How does a small helical protein hold on to a surface built mostly from β-strands, where oily side chains lie among acidic and basic ones? Covering the nonpolar parts frees water, but burying a charge is costly unless it finds a partner. The target that poses this problem is a YwpF-like protein from Bacillaceae, and the design is an 82-residue minibinder. All structures and binding outcomes here come from computer prediction rather than measurement.

Target sequence: MKTFKLVALSLVNGEEVEQLDLQDGLIINREYGKENWLIEALLPKSEPEKYEGFRDNEEMLHVQATISKSTNDPASFEVVVRQVAVMEDKMSILFEGELFRKNSNYHEKLLERLVREGYTGDDLVDAFKNKVKEKPVLEKSK

Starting binder sequence: NLLEYDENITLDEIKNKDTPFGRMMVIMEYILVEEFKRKYGDSPEAVEEFKKYLERVFKKAYYYYKKNGVSPEDAIKYILNQ

Here is the predicted structure of the unmutated complex.
Amino acid sequence: MKTFKLVALSLVNGEEVEQLDLQDGLIINREYGKENWLIEALLPKSEPEKYEGFRDNEEMLHVQATISKSTNDPASFEVVVRQVAVMEDKMSILFEGELFRKNSNYHEKLLERLVREGYTGDDLVDAFKNKVKEKPVLEKSK
Amino acid sequence: NLLEYDENITLDEIKNKDTPFGRMMVIMEYILVEEFKRKYGDSPEAVEEFKKYLERVFKKAYYYYKKNGVSPEDAIKYILNQ
């Protein structure tokens, strides 16, 4: 089990990104099994019923987490809310899920899109190489 | 063993007074209960008895954590290995 500091957390809903007002957080890799990541977020007590609804429905969420240092690129996860602990003025949300590896999925999705757009043969290869070089959505880091 | 520790302190009080330990305790309880269910089944009575055991573990680990200046995770793991 490896524990890291959670520095930032955002909910991703299509093109909308909601940055949560994270007061503190932890992210844990259990290093075995499926859904091997746990994310714990300490938030202001605002709309706890929203997260309780996510928990009760086992709703799959896409989140972006900045781990250890604020300068690190966010990592994407597909998670479910497992616990909501409501306190006097705060709440703690426990998410469980899997790391979404952008490199393996990004390249496959890009390829599928280019094929769908009608690229074939050498044109497909060229388009793929150019898109990977110019706009790696989650690969660009300082 | 809770020799000189306040045996009346509750886990809820620990969560409210000491955020680092309280938050790790919630996470570790989730992990340990899920491992218990996987190994021994998810009978509500068995799970509840295991949670009562974990309550005793967490109280001892909180005392150890406060006294020895170790991380919450290390304190809990230490008591679990006793």
């Amino acid at each position: 089990m490896k524990t890291f500091k959670l520095v930032a957390l955002s909910l991703v809903n299509g093109e909308e990104v909601e940055q949560l007002d994270l007061q503190d957080g932890l992210i844990i890799n259990r290093e075995y099994g499926k859904e091997n990541w746990l994310i714990e977020a300490l938030l202001p007590k605002s709309e706890p019923e929203k997260y309780e609804g996510f928990r009760d429905n086992e709703e799959m969420l896409h989140v972006q987490a900045t781990i250890s240092k604020s300068t690190n690129d966010p990592a994407s996860f597909e998670v479910v809310v497992r616990q909501v602990a409501v306190m006097e003025d705060k709440m703690s949300i426990l998410f469980e899920g899997e790391l979404f590896r952008k490199n393996s999925n990004y390249h496959e999705k890009l390829l599928e899109r280019l094929v769908r757009e009608g690229y074939t043969g050498d044109d497909l290869v060229d388009a793929f190489k150019n898109k990977v070089k110019e706009k790696p959505v989650l690969e660009k880091s300082k | 063993n809770l020799l000189e520790y306040d045996e009346n302190i509750t886990l809820d009080e620990i969560k409210n007074k000491d955020t680092p330990f309280g938050r790790m305790m919630v996470i570790m309880e989730y992990i340990l209960v899920e491992e218990f269910k996987r190994k021994y089944g998810d009978s509500p009575e068995a799970v509840e008895e295991f949670k009562k055991y974990l309550e005793r573990v967490f109280k001892k680990a909180y005392y150890y954590y406060k006294k020895n200046g170790v991380s919450p995770e290390d304190a809990i793991k230490y008591i679990l290995n006793q």

The binder meets the target mainly through its second helix. There, Arg23 forms salt bridges with the target's Asp24 and Glu40, Ile27 lies against the target's Ile28 and Glu40, and Tyr30 and Ile31 share the target's Leu38. Edits always refer to the binder, and each round is compared with the current lead, initially the starting design.

What does Y30F+R38I do in the first round?

The pair is predicted to be neutral, so the starting design remains the lead. Phe30 keeps the tyrosine's contacts with the target's Leu38, Arg82, Leu94 and Glu96, but loses Gln83 and, lacking a hydroxyl, the hydrogen bond to Glu96. The binder's Arg38 only grazes the target's Tyr32, and isoleucine makes no lasting contact. The ring may matter more than its hydroxyl, though the edits are not separated.

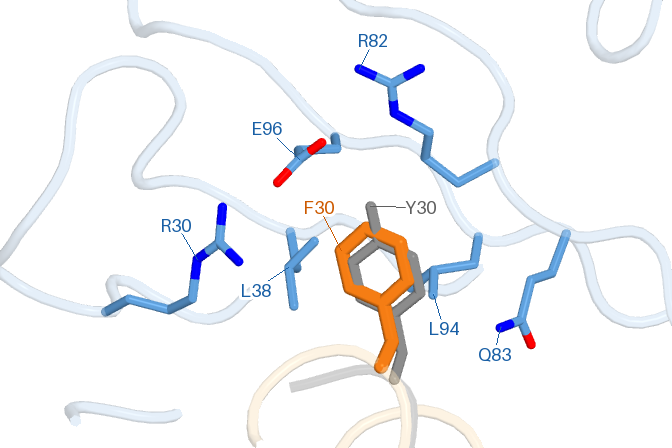
Y30F, with the old side chain gray, the new one orange and target residues blue, including Leu38, Arg82, Leu94 and Glu96. Dashes in these pictures mark polar contacts in a single prediction; a bond that most other predictions lack is treated as absent in the text.

How does M24D+V26T fare?

Computed binding goes down sharply, and the variant has no reliable placement on the target. In the lead, the binder's Met24 and Val26 merely brush the target's Leu26 and Gln83, respectively, which hardly explains so large a loss. Making both positions polar may disturb the binder's own packing.

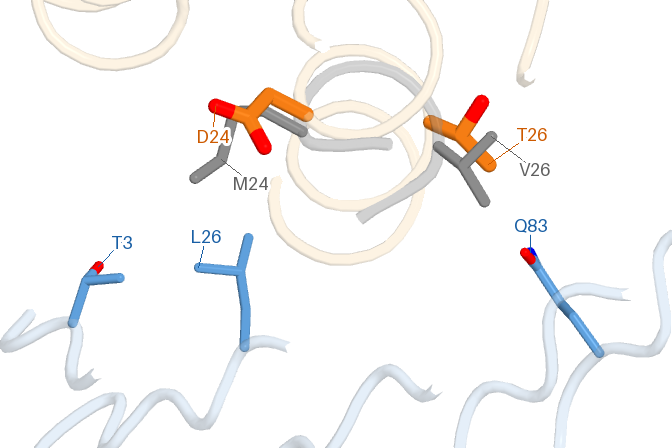
M24D+V26T with the target's Thr3, Leu26 and Gln83.

What comes of K17L+E35D?

Predicted affinity is much higher, and this variant becomes the current lead. Position 17, in the first helix, stays clear of the target with either side chain. Glu35 only skims the target's Tyr32, whereas the shorter Asp35 forms a salt bridge with the target's Arg30.

Elsewhere, the binder's Asn16 gains a hydrogen bond to the backbone of the target's Glu88, Thr19 meets the target's Leu42, and Val26 settles against the target's Gln83, while Met28 leaves the target's Met1. This suggests a small shift in how the binder sits, and neither edit can be credited alone.

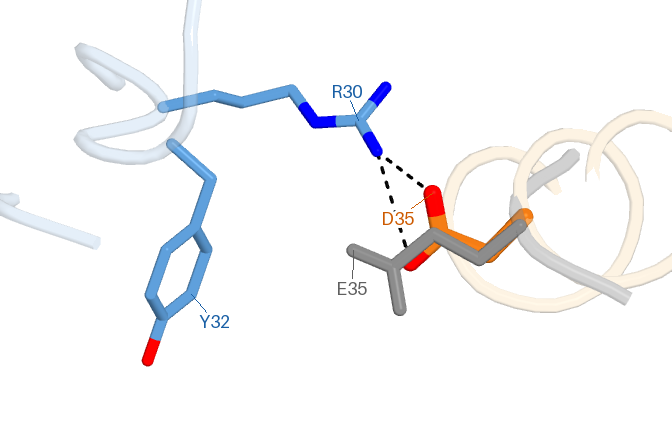
E35D with the target's Arg30 and Tyr32.

What happens with R23Y?

The edit is predicted to be strongly deleterious, leaving no dependable model of the complex. The binder's Arg23 rests against the target's Leu42 while its positive tip pairs with Asp24 and Glu40. A rigid, uncharged ring presumably leaves those acids without a partner.

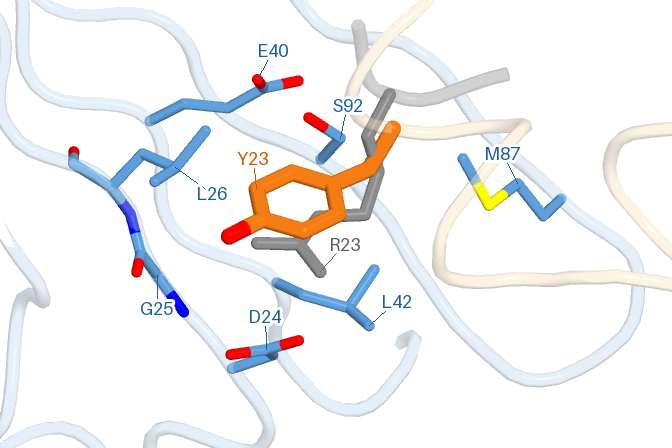
R23Y with target residues including Asp24, Glu40 and Leu42.

And with Y30T+I31V?

Computed binding falls steeply, again without a trustworthy pose. The lead's Tyr30 spans the target's Leu38, Gln83 and Leu94 and hydrogen bonds to Arg82 and Glu96, while the binder's Ile31 also covers Leu38. Both replacements are smaller and probably leave this patch underfilled, though the blame cannot be divided.

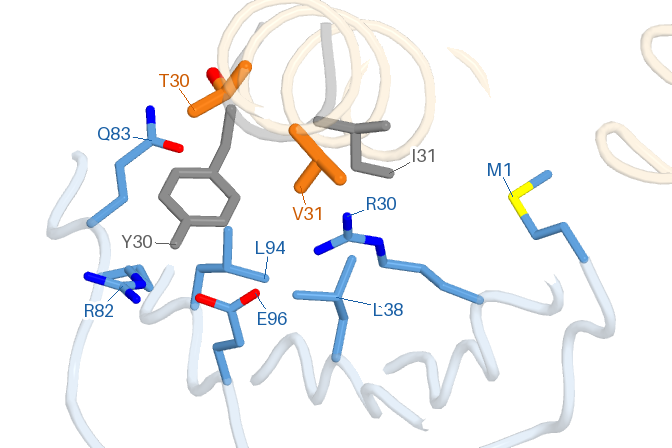
Y30T+I31V with target residues including Leu38, Arg82, Leu94 and Glu96.

What is the effect of T19I?

Predicted affinity is higher, and T19I joins K17L+E35D in the current lead. Thr19, early in the second helix, contacts the target's Leu42 and Lys90. Isoleucine keeps these and also reaches Met87 and Glu88. The binder's Arg23 now touches Met87 too, although Tyr30 lets go of the target's Gln83. A larger, nonpolar side chain likely suits the leucine and methionine here better than a hydroxyl does.

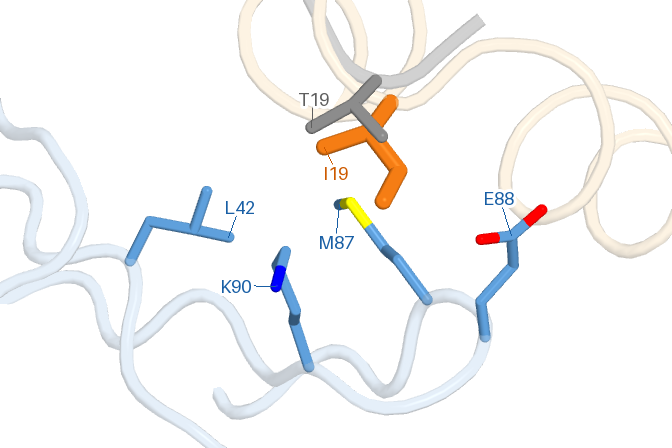
T19I with the target's Leu42, Met87, Glu88 and Lys90.

What does D35T change?

Computed binding is essentially unchanged, and the lead keeps Asp35. Threonine gives up the salt bridge to the target's Arg30 and makes no lasting contact in its place. That bridge therefore seems dispensable, and is a doubtful explanation for the gain from K17L+E35D.

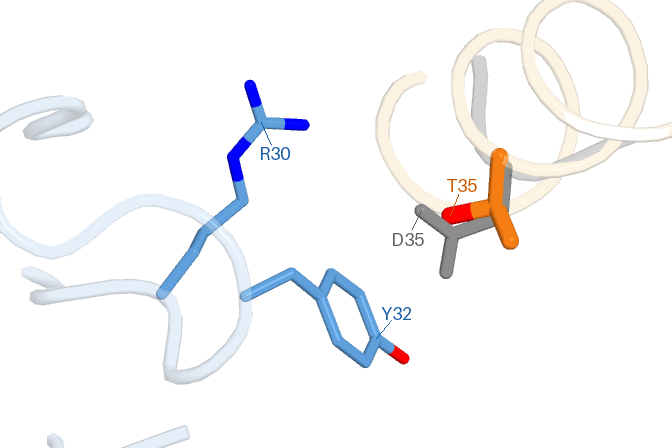
D35T with the target's Arg30 and Tyr32.

How does the next round go, with E34D?

This edit is predicted to be neutral and is not kept. The binder's Glu34 hardly reaches the target's Arg30, whereas Asp34 lies against it and forms a salt bridge. The new carboxylate also sits near the target's negative Glu96, so attraction and repulsion may cancel.

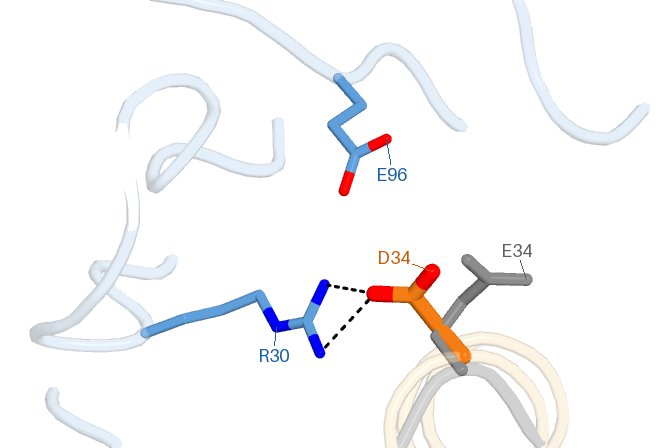
E34D with the target's Arg30 and Glu96.

What follows from I19V+I27K?

Predicted affinity is far lower. Val19 still touches the target's Leu42 and Met87 but falls short of Glu88 and Lys90. The binder's Ile27 lies against the target's Ile28 and Glu40; lysine keeps Ile28 and picks up Leu26, yet loses Glu40 instead of pairing with it. Reduced packing at one position and an unpaired charge at the other could each contribute.

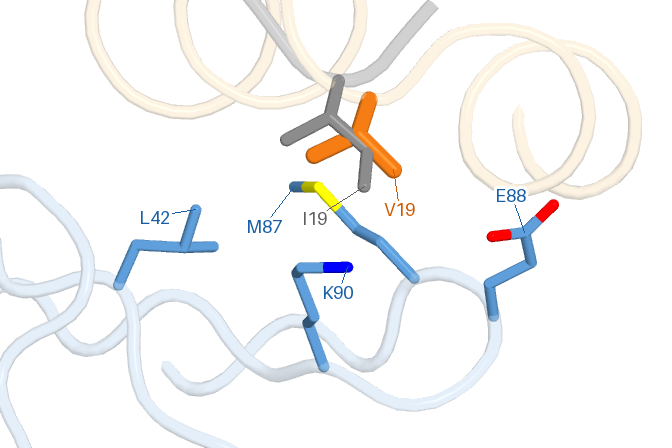
I19V with the target's Leu42, Met87, Glu88 and Lys90.

How does the design respond to G22Y?

Computed binding goes down. The binder's Gly22 just grazes the target's Met87, and tyrosine makes fuller contact with it. The binder's Lys15 also gains a hydrogen bond to the backbone of the target's Val86, and Glu73 meets the target's Met1. However, the binder's Asn16 and Ile19 lose the target's Glu88, and Arg23 loses Met87. The ring appears to make room for itself at its neighbors' expense.

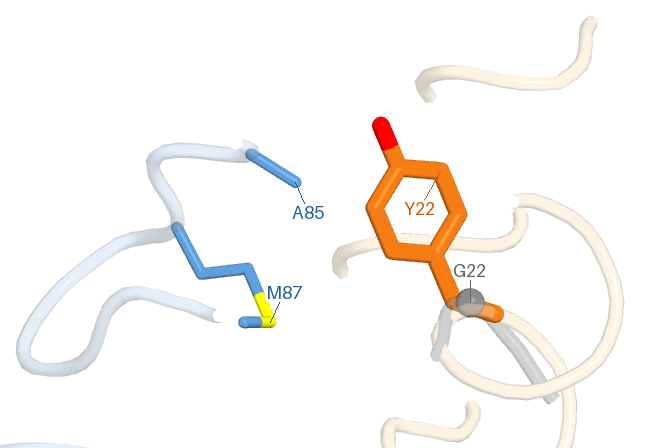
G22Y with the target's Ala85 and Met87.

What about R23K+Y30F?

The combination is predicted to be highly deleterious, and no convincing complex emerges. Lysine keeps the positive charge but lacks arginine's broad guanidinium group, which may be needed to engage the target's Asp24 and Glu40 together. The earlier tolerance of Y30F points toward R23K as the cause. That is uncertain, because the background has changed and the binder's Tyr30 now hydrogen bonds to the target's Arg82 as well as Glu96.

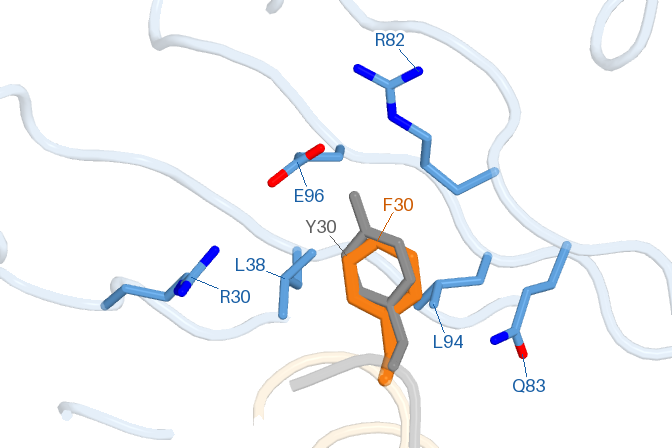
Y30F with target residues including Leu38, Arg82, Leu94 and Glu96.

Where does I27Y+E73K leave the design?

Predicted affinity is lower than the current lead's. Tyr27 keeps isoleucine's contact with the target's Ile28 but loses Glu40, and the binder's Tyr30 loses its hydrogen bond to the target's Arg82. In the fourth helix, Glu73 only brushes the target's Met1, and lysine stays clear. A bulky ring at position 27 may unsettle the packing, but the charge reversal cannot be excluded.

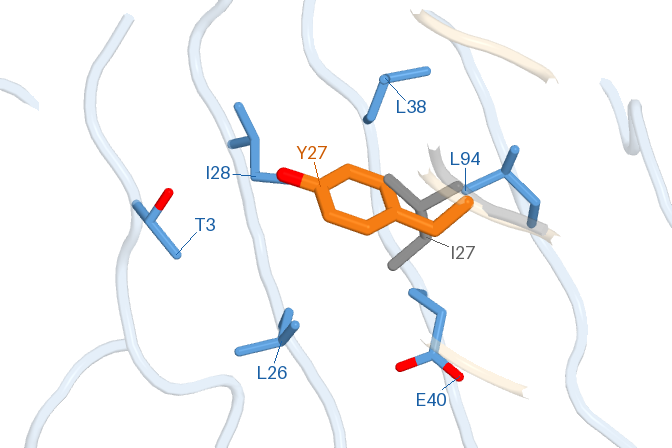
I27Y with target residues including Leu26, Ile28 and Glu40.

What does R23Q bring?

Computed binding goes down a long way. Gln23 touches the target's Gly25, Leu26, Glu40 and Leu42, but cannot replace arginine's salt bridges to Asp24 and Glu40. The binder's Ile19, Val26 and Ile27 pick up the target's Asp24, Glu40 and Leu26, respectively, while Ile19 loses the target's Met87 and Glu88 and Asn16 loses its hydrogen bond. Neutral polar contacts seem a poor substitute for charge pairing here.

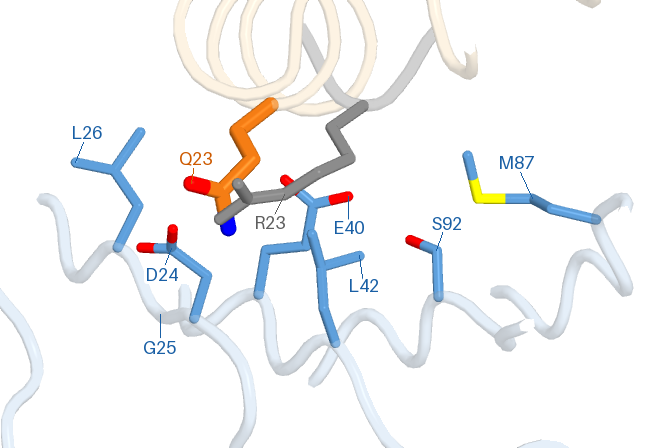
R23Q with target residues including Asp24, Gly25, Leu26, Glu40 and Leu42.

How does R23A+I31A turn out?

Predicted affinity is much lower, with no credible docked arrangement. Alanine at position 23 cannot pair with the target's Asp24 and Glu40, and at position 31 it offers little to cover the target's Leu38. Given the other rounds, losing arginine could suffice, so this says little about Ile31.

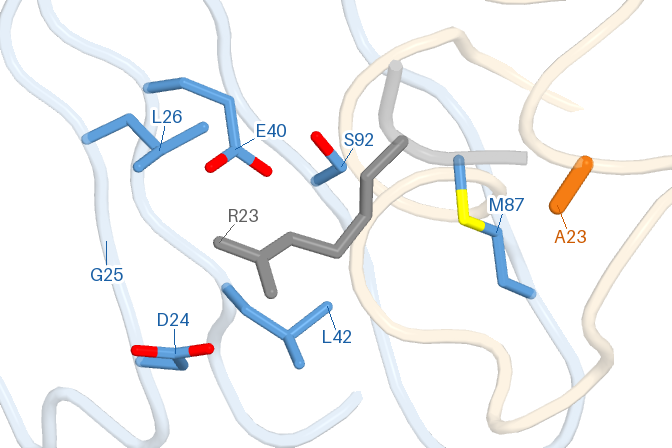
R23A, laid onto the earlier design's pose, with target residues including Asp24, Glu40 and Leu42.

What is the result of Y30K?

It is predicted to be strongly deleterious. Lys30 still contacts the target's Leu38, Arg82 and Leu94 and forms a salt bridge with Glu96, but its charge lies near the positive Arg82, to which tyrosine makes a hydrogen bond. The binder's Ile19 and Val26 also lose the target's Glu88 and Ala85, respectively. Repulsion and the loss of the broad ring probably outweigh the new bridge.

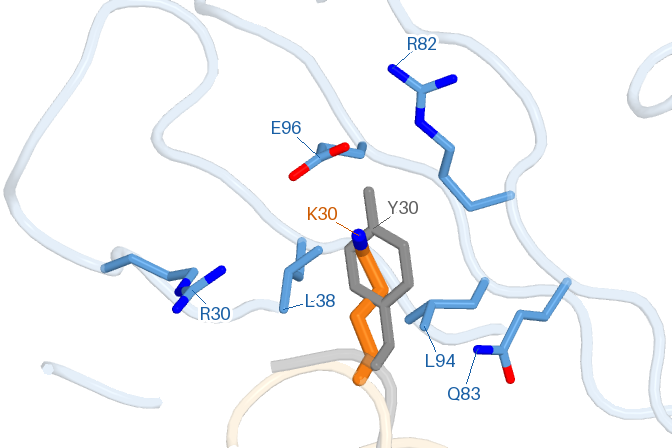
Y30K with target residues including Leu38, Arg82, Leu94 and Glu96.

What does D12E+I76F do?

Computed binding drops greatly. Neither position, in the first and fourth helices, holds a contact with the target before or after. Even so, the binder's Lys15 loses the target's Met87, and Asn16 and Ile19 lose the target's Glu88. The cause is unclear from the contacts, though a change within the binder's fold could displace this end of the interface.

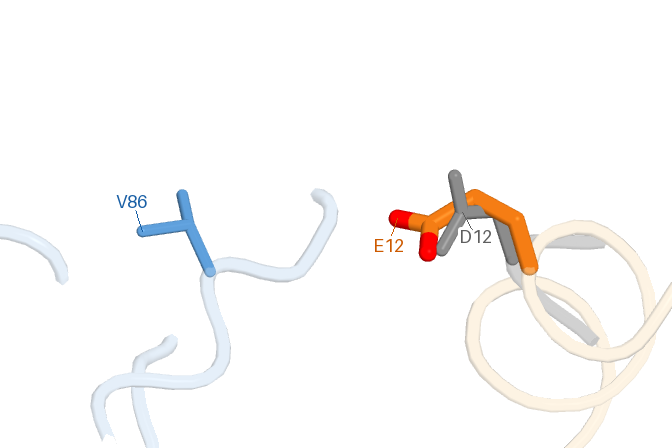
D12E with the target's Val86.

The best design overall carries K17L+T19I+E35D. Its predicted affinity is far higher than that of the start, and its interface is modelled with confidence.

Final binder sequence: NLLEYDENITLDEIKNLDIPFGRMMVIMEYILVEDFKRKYGDSPEAVEEFKKYLERVFKKAYYYYKKNGVSPEDAIKYILNQ

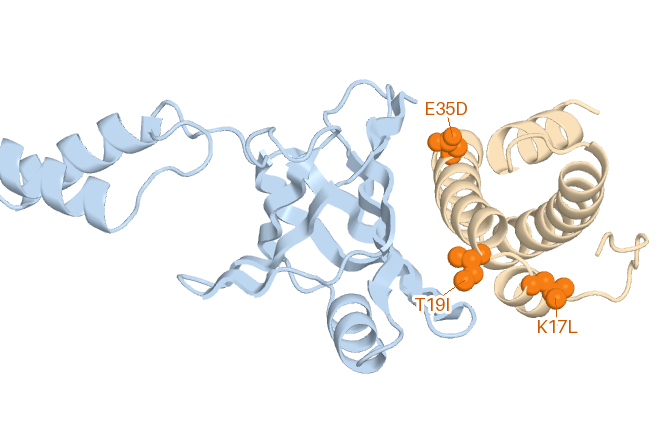
The whole final complex, with the target pale blue, the binder pale orange and side chains that differ from the start as orange spheres.

So what does this target want from a binder? The predictions favor a helix that presents arginine at position 23 to the target's Asp24 and Glu40, and an aromatic ring at position 30 over the target's Leu38 and Leu94. Tyrosine adds hydrogen bonds there, though phenylalanine is tolerated in one setting. They also favor isoleucine at position 19, against the target's Leu42 and Met87. Isoleucines at 27 and 31 look worth keeping, as do Met24 and Val26, although each is only tested alongside another edit. The Leu17 and Asp35 pair is favored, but salt bridges to the target's Arg30 show no clear predicted benefit by themselves.

The predictions argue against replacing Arg23, putting a positive charge at position 30 or adding a bulky ring at position 22. They also call for care away from the interface, since several variants with lower computed binding lose their hold on the target's loop at Glu88, even when the edited residues never touch it.